User: The target is a carrier domain-containing protein from Eubacteriales, possibly just one domain of it.

Target sequence: MDIRLSIMKVLDEMGIYTTDINLKEDIDLTKYIADSIMFISFVVDLEEKLKIEIPDELLQVKNIVSLNGFANSIELLIK

Starting minibinder, 69 residues: SDAEALSEILLQIFFELRRSKRGDVEVILEMLDALEEQIEKLSDPEVGDYRQKVIDKLRRRIERRLRRR

Co-folded model of the target and the binder:
Amino acid sequence: MDIRLSIMKVLDEMGIYTTDINLKEDIDLTKYIADSIMFISFVVDLEEKLKIEIPDELLQVKNIVSLNGFANSIELLIK
Amino acid sequence: SDAEALSEILLQIFFELRRSKRGDVEVILEMLDALEEQIEKLSDPEVGDYRQKVIDKLRRRIERRLRRR
Repeated sequence: MDIRLSIMKVLDEMGIYTTDINLKEDIDLTKYIADSIMFISFVVDLEEKLKIEIPDELLQVKNIVSLNGFANSIELLIK
Repeated sequence: SDAEALSEILLQIFFELRRSKRGDVEVILEMLDALEEQIEKLSDPEVGDYRQKVIDKLRRRIERRLRRR
């Protein structure tokens, strides 16, 4: 399962404008998840798509400034 | 703003729900009910609707937890 693609699909399903995102480069997700309410929606939808519960430690702004870093952390949870 | 304050309260409720293991969901549901009443007072219906959609997501998550019992 490609976690980065799942994240992008969740953003798209939320109606977030993502047409200029290039997955060959690392992405700062805080540029797209701009406030608390969008953050809640993102986490809920992502957990449902991946069928996991993301630890609260990872649900900090510092952990989503890097798409690659965030996706890596989730991959380690799933194994 | 009132909308921002309600969003911060909703964020607090979101993390409370995640820490809640079992019998605390009734308190969470009461908090969501109170928040819905405050959201109805917001002057911008689009701002209120979006927050209501997020509340609805949290209610569905609670319902799924309760059904597993």

How does this design sit?

Advisor: Every structure and outcome here is a computed prediction, with no binding measurements behind it. Binder helices 1 and 3 cover a hydrophobic patch formed by target I37, I40, V43 and V44. Beside it, binder R18, K57, R61 and R64 form salt bridges with an acidic rim of target D45, E47, E48 and D56. Each candidate edits the best binder so far, the incumbent, and is compared with it.

User: What do E8D, L11E and F14N do together?

Advisor: Binder E8 hydrogen-bonds to target S36, L11 lies against target S36 and I40, and F14 covers target I40, V43 and V44. The candidate ranks far lower and has no reliable placement. Polar side chains probably make poor partners for this hydrophobic patch.

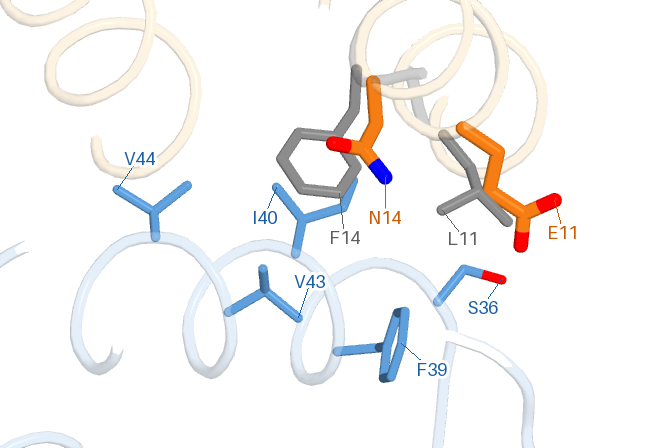
F14N and L11E on the incumbent's pose near target S36, I40 and V44, with old side chains gray, new ones orange and target residues blue. The close-ups each come from a single predicted structure, whose polar contacts are dashed; the text goes by what most predictions agree on, which may be fewer bonds.

User: What about F14H with V54A?

Advisor: Binder F14 and V54 meet at target I40, and V54 also touches target I37. This pair is expected to hurt badly, and its position is uncertain. Histidine is more polar and alanine smaller, so both may weaken the hydrophobic packing.

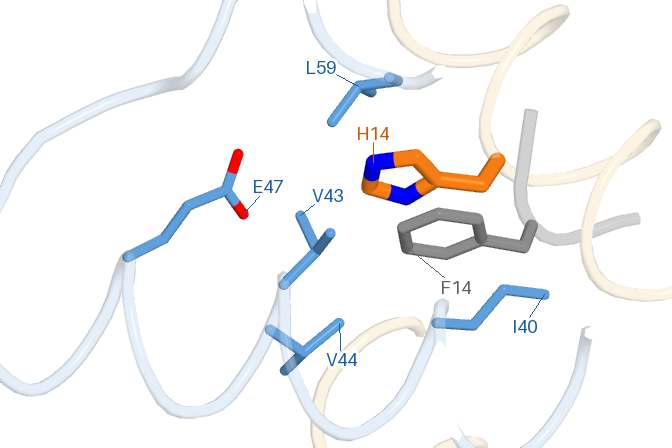
F14H beside target I40, V43 and V44.

User: And L10K with L11V?

Advisor: Binder L10 rests on target I37 and I40, next to L11 on target S36 and I40. The ranking falls far lower, with no dependable pose. Lysine may bring an unwelcome charge to the isoleucines, while valine shortens the neighboring side chain.

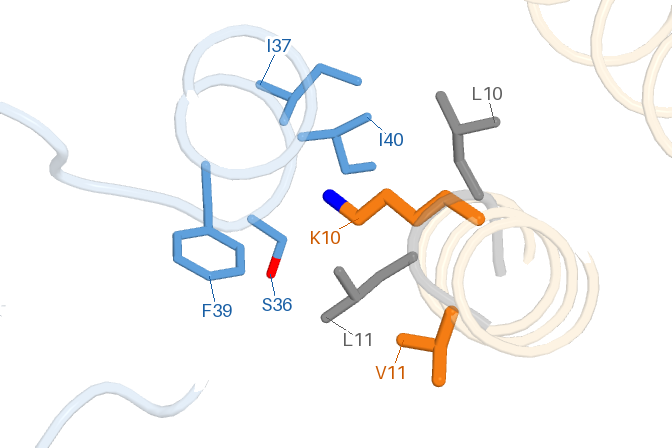
L10K and L11V on the incumbent's pose near target S36, I37 and I40.

User: How do E8G and R61L fare?

Advisor: Binder E8 hydrogen-bonds to target S36, while R61 lies along target V44 and pairs with target E47. The candidate ranks about level, so the incumbent stays. Neither new residue keeps a steady contact, but binder S7 settles against target I37. The lost interactions appear dispensable, or else that gain offsets them.

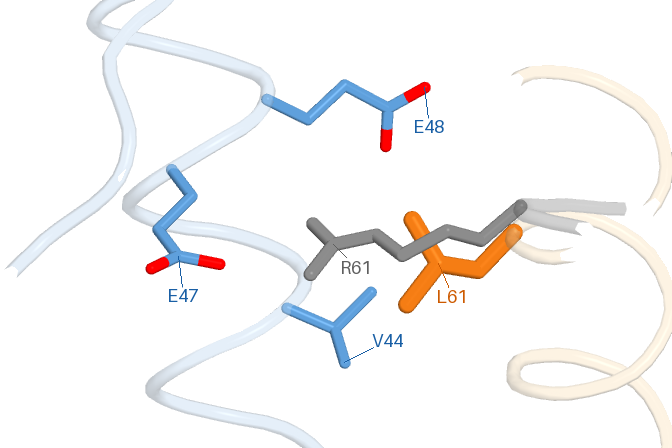
R61L near target V44, E47 and E48.

User: What happens with S7E and F14G?

Advisor: Binder S7 only grazes target S36 and I37, whereas F14 spans target I40, V43 and V44. A large drop in rank follows, and the binder cannot be placed with confidence. Removing the ring plausibly leaves a cavity, and glycine can loosen a helix, though the glutamate may contribute too.

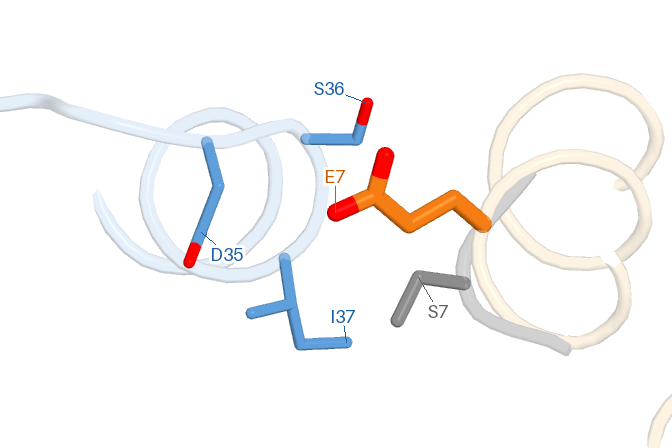
S7E on the incumbent's pose near target D35, S36 and I37.

User: Suppose the edits are L11A and F14L?

Advisor: Both original residues touch target I40, with binder L11 extending to target S36 and F14 to target V43 and V44. This candidate ranks much lower. Its contacts are unresolved, but since both replacements are nonpolar, size and shape probably matter as well as hydrophobicity.

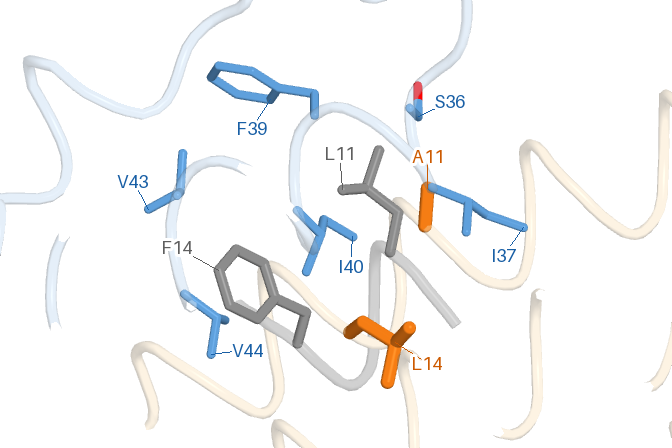
L11A and F14L beside target S36, I40, V43 and V44.

User: How about L11F with V54A?

Advisor: Binder L11 meets target S36 and I40, and V54 meets target I37 and I40. Together the edits are expected to hurt greatly, and no convincing pose emerges. Extra bulk on one helix may be unable to replace packing removed from the other.

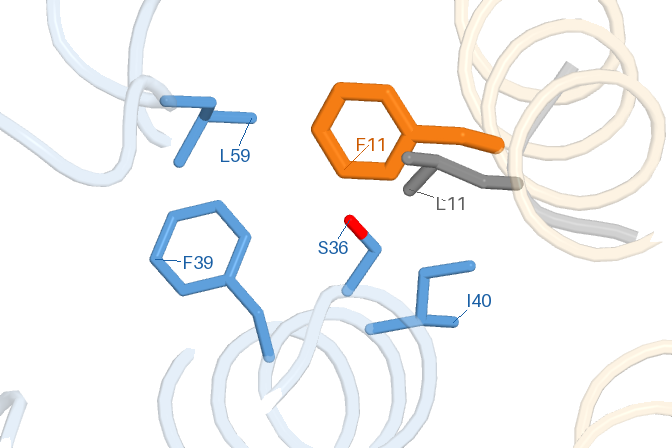
L11F near target S36, F39 and I40.

User: What comes of F15K, K57N and R61W?

Advisor: Binder F15 leans on target D56 and L59. Binder K57 and R61 both touch target V44, pairing with target D45 and E47 respectively. The result ranks far below the incumbent, without a trustworthy placement. Losing the F15 ring along with these rim charges may be responsible, but their shares cannot be separated.

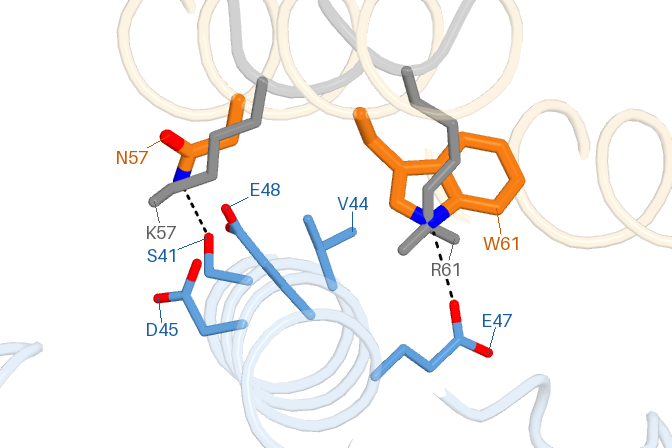
K57N and R61W near target V44, D45 and E47.

User: And L11V, R18L and R64Y?

Advisor: Binder R18 forms salt bridges with target E47 and D56, hydrogen-bonds to the target's I54 backbone and touches its L59. Binder R64 pairs with target E48, and L11 contacts target S36 and I40. The candidate ranks lower.

In a shifted pose, V11 keeps the old leucine's partners, L18 retains only target L59, and Y64 has no steady partner. Binder E8 and L10 also lose their contacts. The likely cost is the missing polar network, since neither leucine nor tyrosine offers the rim a positive charge.

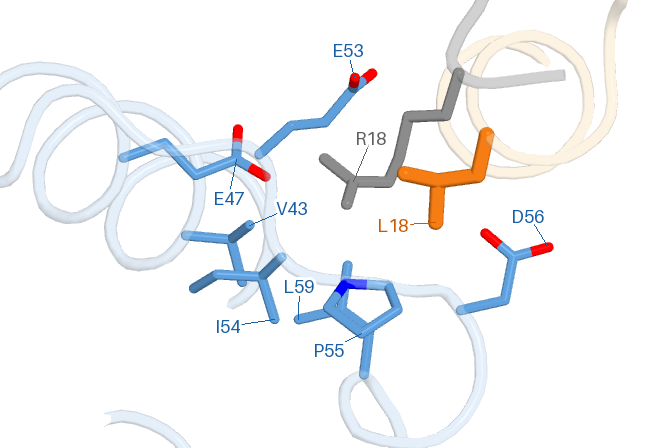
R18L among target E47, I54, D56 and L59.

User: What do S7L, R19L and L58I do?

Advisor: The original contacts are all faint: binder S7 with target S36 and I37, R19 with target D56, and L58 with target I40 and V44. The set is expected to hurt severely and yields no reliable pose. Such light contacts do not explain the drop.

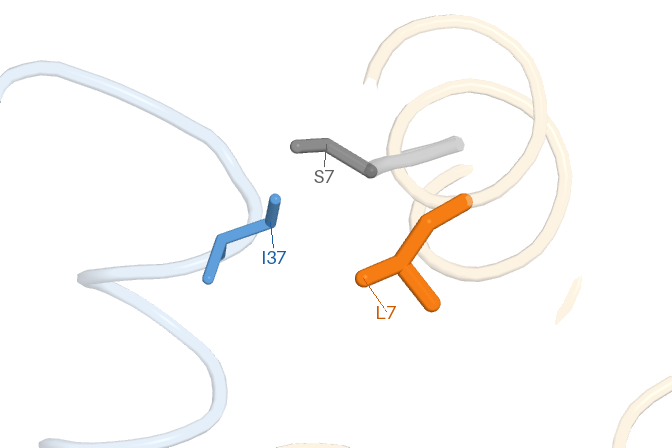
S7L next to target I37.

User: Where do L10M, F14V and K57T land?

Advisor: Binder L10 and F14 together cover the target's patch from I37 to V44, and binder K57 touches target V44 and pairs with its D45. They land far lower in rank, with the interface undetermined. Valine and threonine are short and branch near the backbone, which could cost both reach and helix stability.

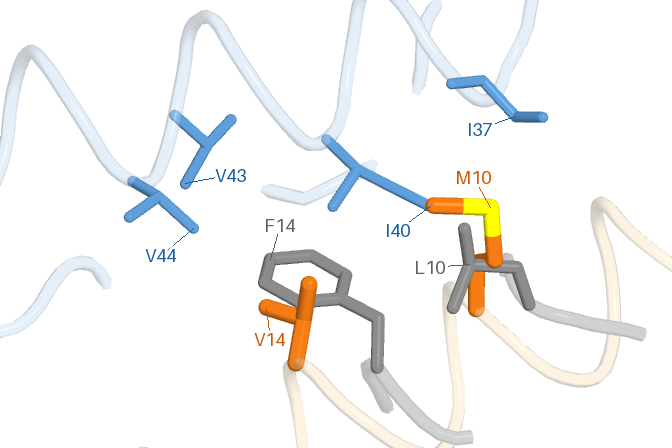
L10M and F14V near target I37, I40, V43 and V44.

User: What about R18W with K57R?

Advisor: Binder R18 links target E47, D56, L59 and the I54 backbone, while K57 engages target V44 and D45. This pair ranks far lower, and its pose is doubtful. K57R preserves the charge, so suspicion falls more on tryptophan, which cannot form salt bridges, though neither edit is isolated.

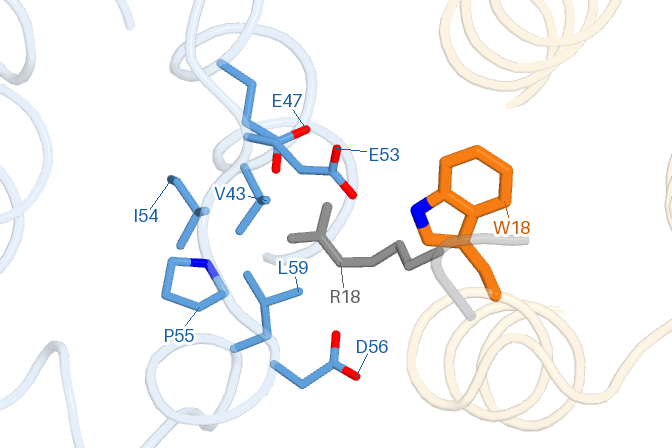
R18W among target E47, I54, D56 and L59.

User: How do L10H, V54P and R61H compare?

Advisor: Binder L10 and V54 both sit against target I37 and I40, and R61 against target V44 and E47. The combination is expected to hurt heavily. No clear arrangement is predicted. Proline may disrupt helix 3, and histidine at binder position 10 adds polarity to a hydrophobic neighborhood.

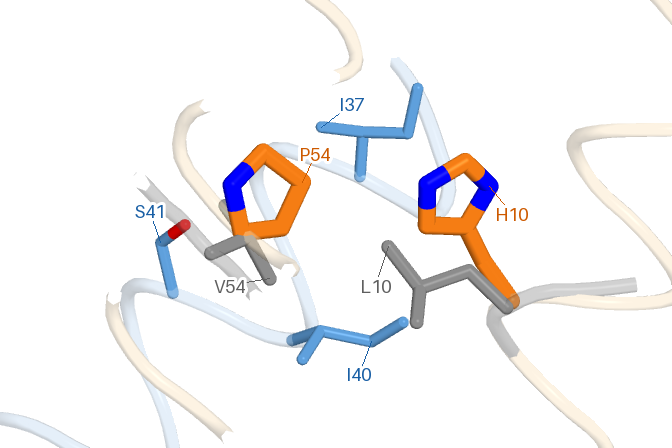
L10H and V54P near target I37, I40 and S41.

User: And L10F, F14M and R61I?

Advisor: Binder L10 contacts target I37 and I40, F14 covers target I40, V43 and V44, and R61 reaches target V44 and E47. The candidate ranks much lower, with no credible pose. A ring at binder position 10 may crowd its neighbors, and flexible methionine may poorly mimic the flat face of F14.

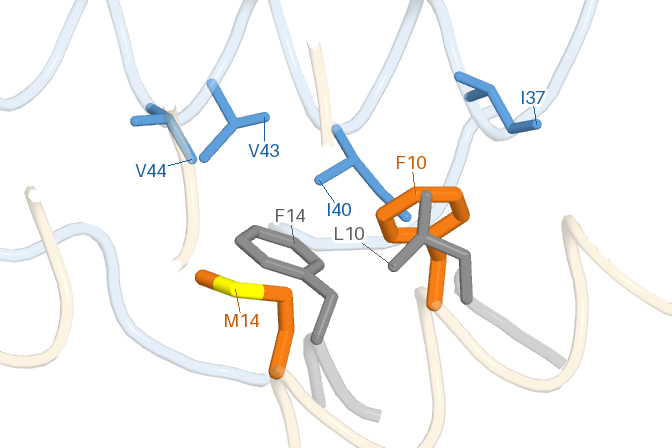
L10F and F14M beside target I37, I40, V43 and V44.

User: What follows from Q12E, V25L and Y50A?

Advisor: Binder Q12 on helix 1 and V25 on helix 2 have no steady target contact, while Y50 on helix 3 rests on target I37 and M38. This candidate ranks higher and becomes the incumbent, carrying all three edits forward.

Binder E12 and L25 still lack steady partners, and A50 just brushes target I37. Binder S7 now presses against target I37, while binder E8 and L10 lose their contacts. Removing the bulky tyrosine may let the helices settle differently, but the other edits could instead be helping the binder's own fold.

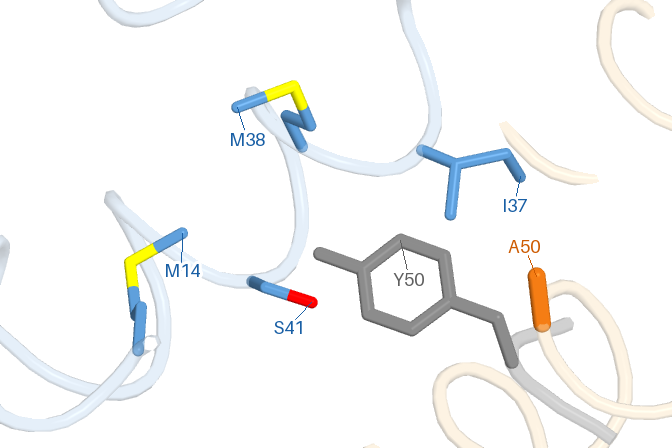
Y50A near target I37, M38 and S41.

User: What about S7A with E26D?

Advisor: In the incumbent, S7 touches target I37, and binder E26 on helix 2 has no steady target partner. The pair is expected to help, and both edits are kept. Binder A7 maintains the contact with target I37, while D26 gains none. Alanine favors helices and suits an isoleucine neighbor better than serine does, a plausible explanation, though E26D may share the credit.

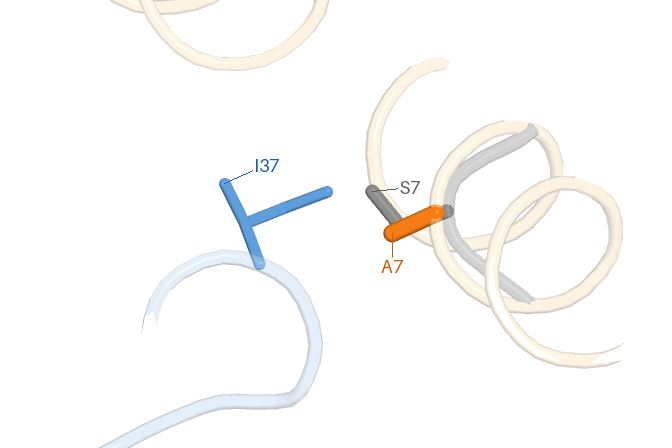
S7A next to target I37.

User: Which design comes out best overall?

Advisor: The one carrying S7A, Q12E, V25L, E26D and Y50A ranks far higher than the start and has a confidently predicted interface.

Final sequence: SDAEALAEILLEIFFELRRSKRGDLDVILEMLDALEEQIEKLSDPEVGDARQKVIDKLRRRIERRLRRR

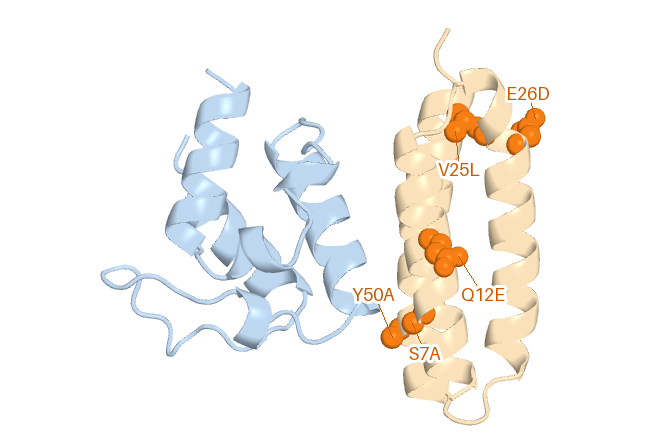
The final complex, with the target pale blue, the binder pale orange and side chains that differ from the start as orange spheres.

User: What does this target want from a binder?

Advisor: The predictions favor a closely fitted hydrophobic center: binder F14 over target I40, V43 and V44, flanked by aliphatic binder L11 and V54, with aromatic F15 against target D56 and L59. Around target I37, which binder R51 also touches, the favored design has small alanines at positions 7 and 50, although both arrive alongside other edits.

At the acidic rim, they favor long, positive side chains. Binder R18 pairs with target E47 and D56, K57 with target D45, and R64 with target E48. Binder R61 also pairs with target E47 but appears more replaceable.

They disfavor combinations that put charge on the hydrophobic patch, shrink its central partners, or place proline in an interface helix. Every candidate replacing binder L11, F14, R18, V54 or K57 ranks lower, so keeping those is the cautious choice, even though none is changed alone.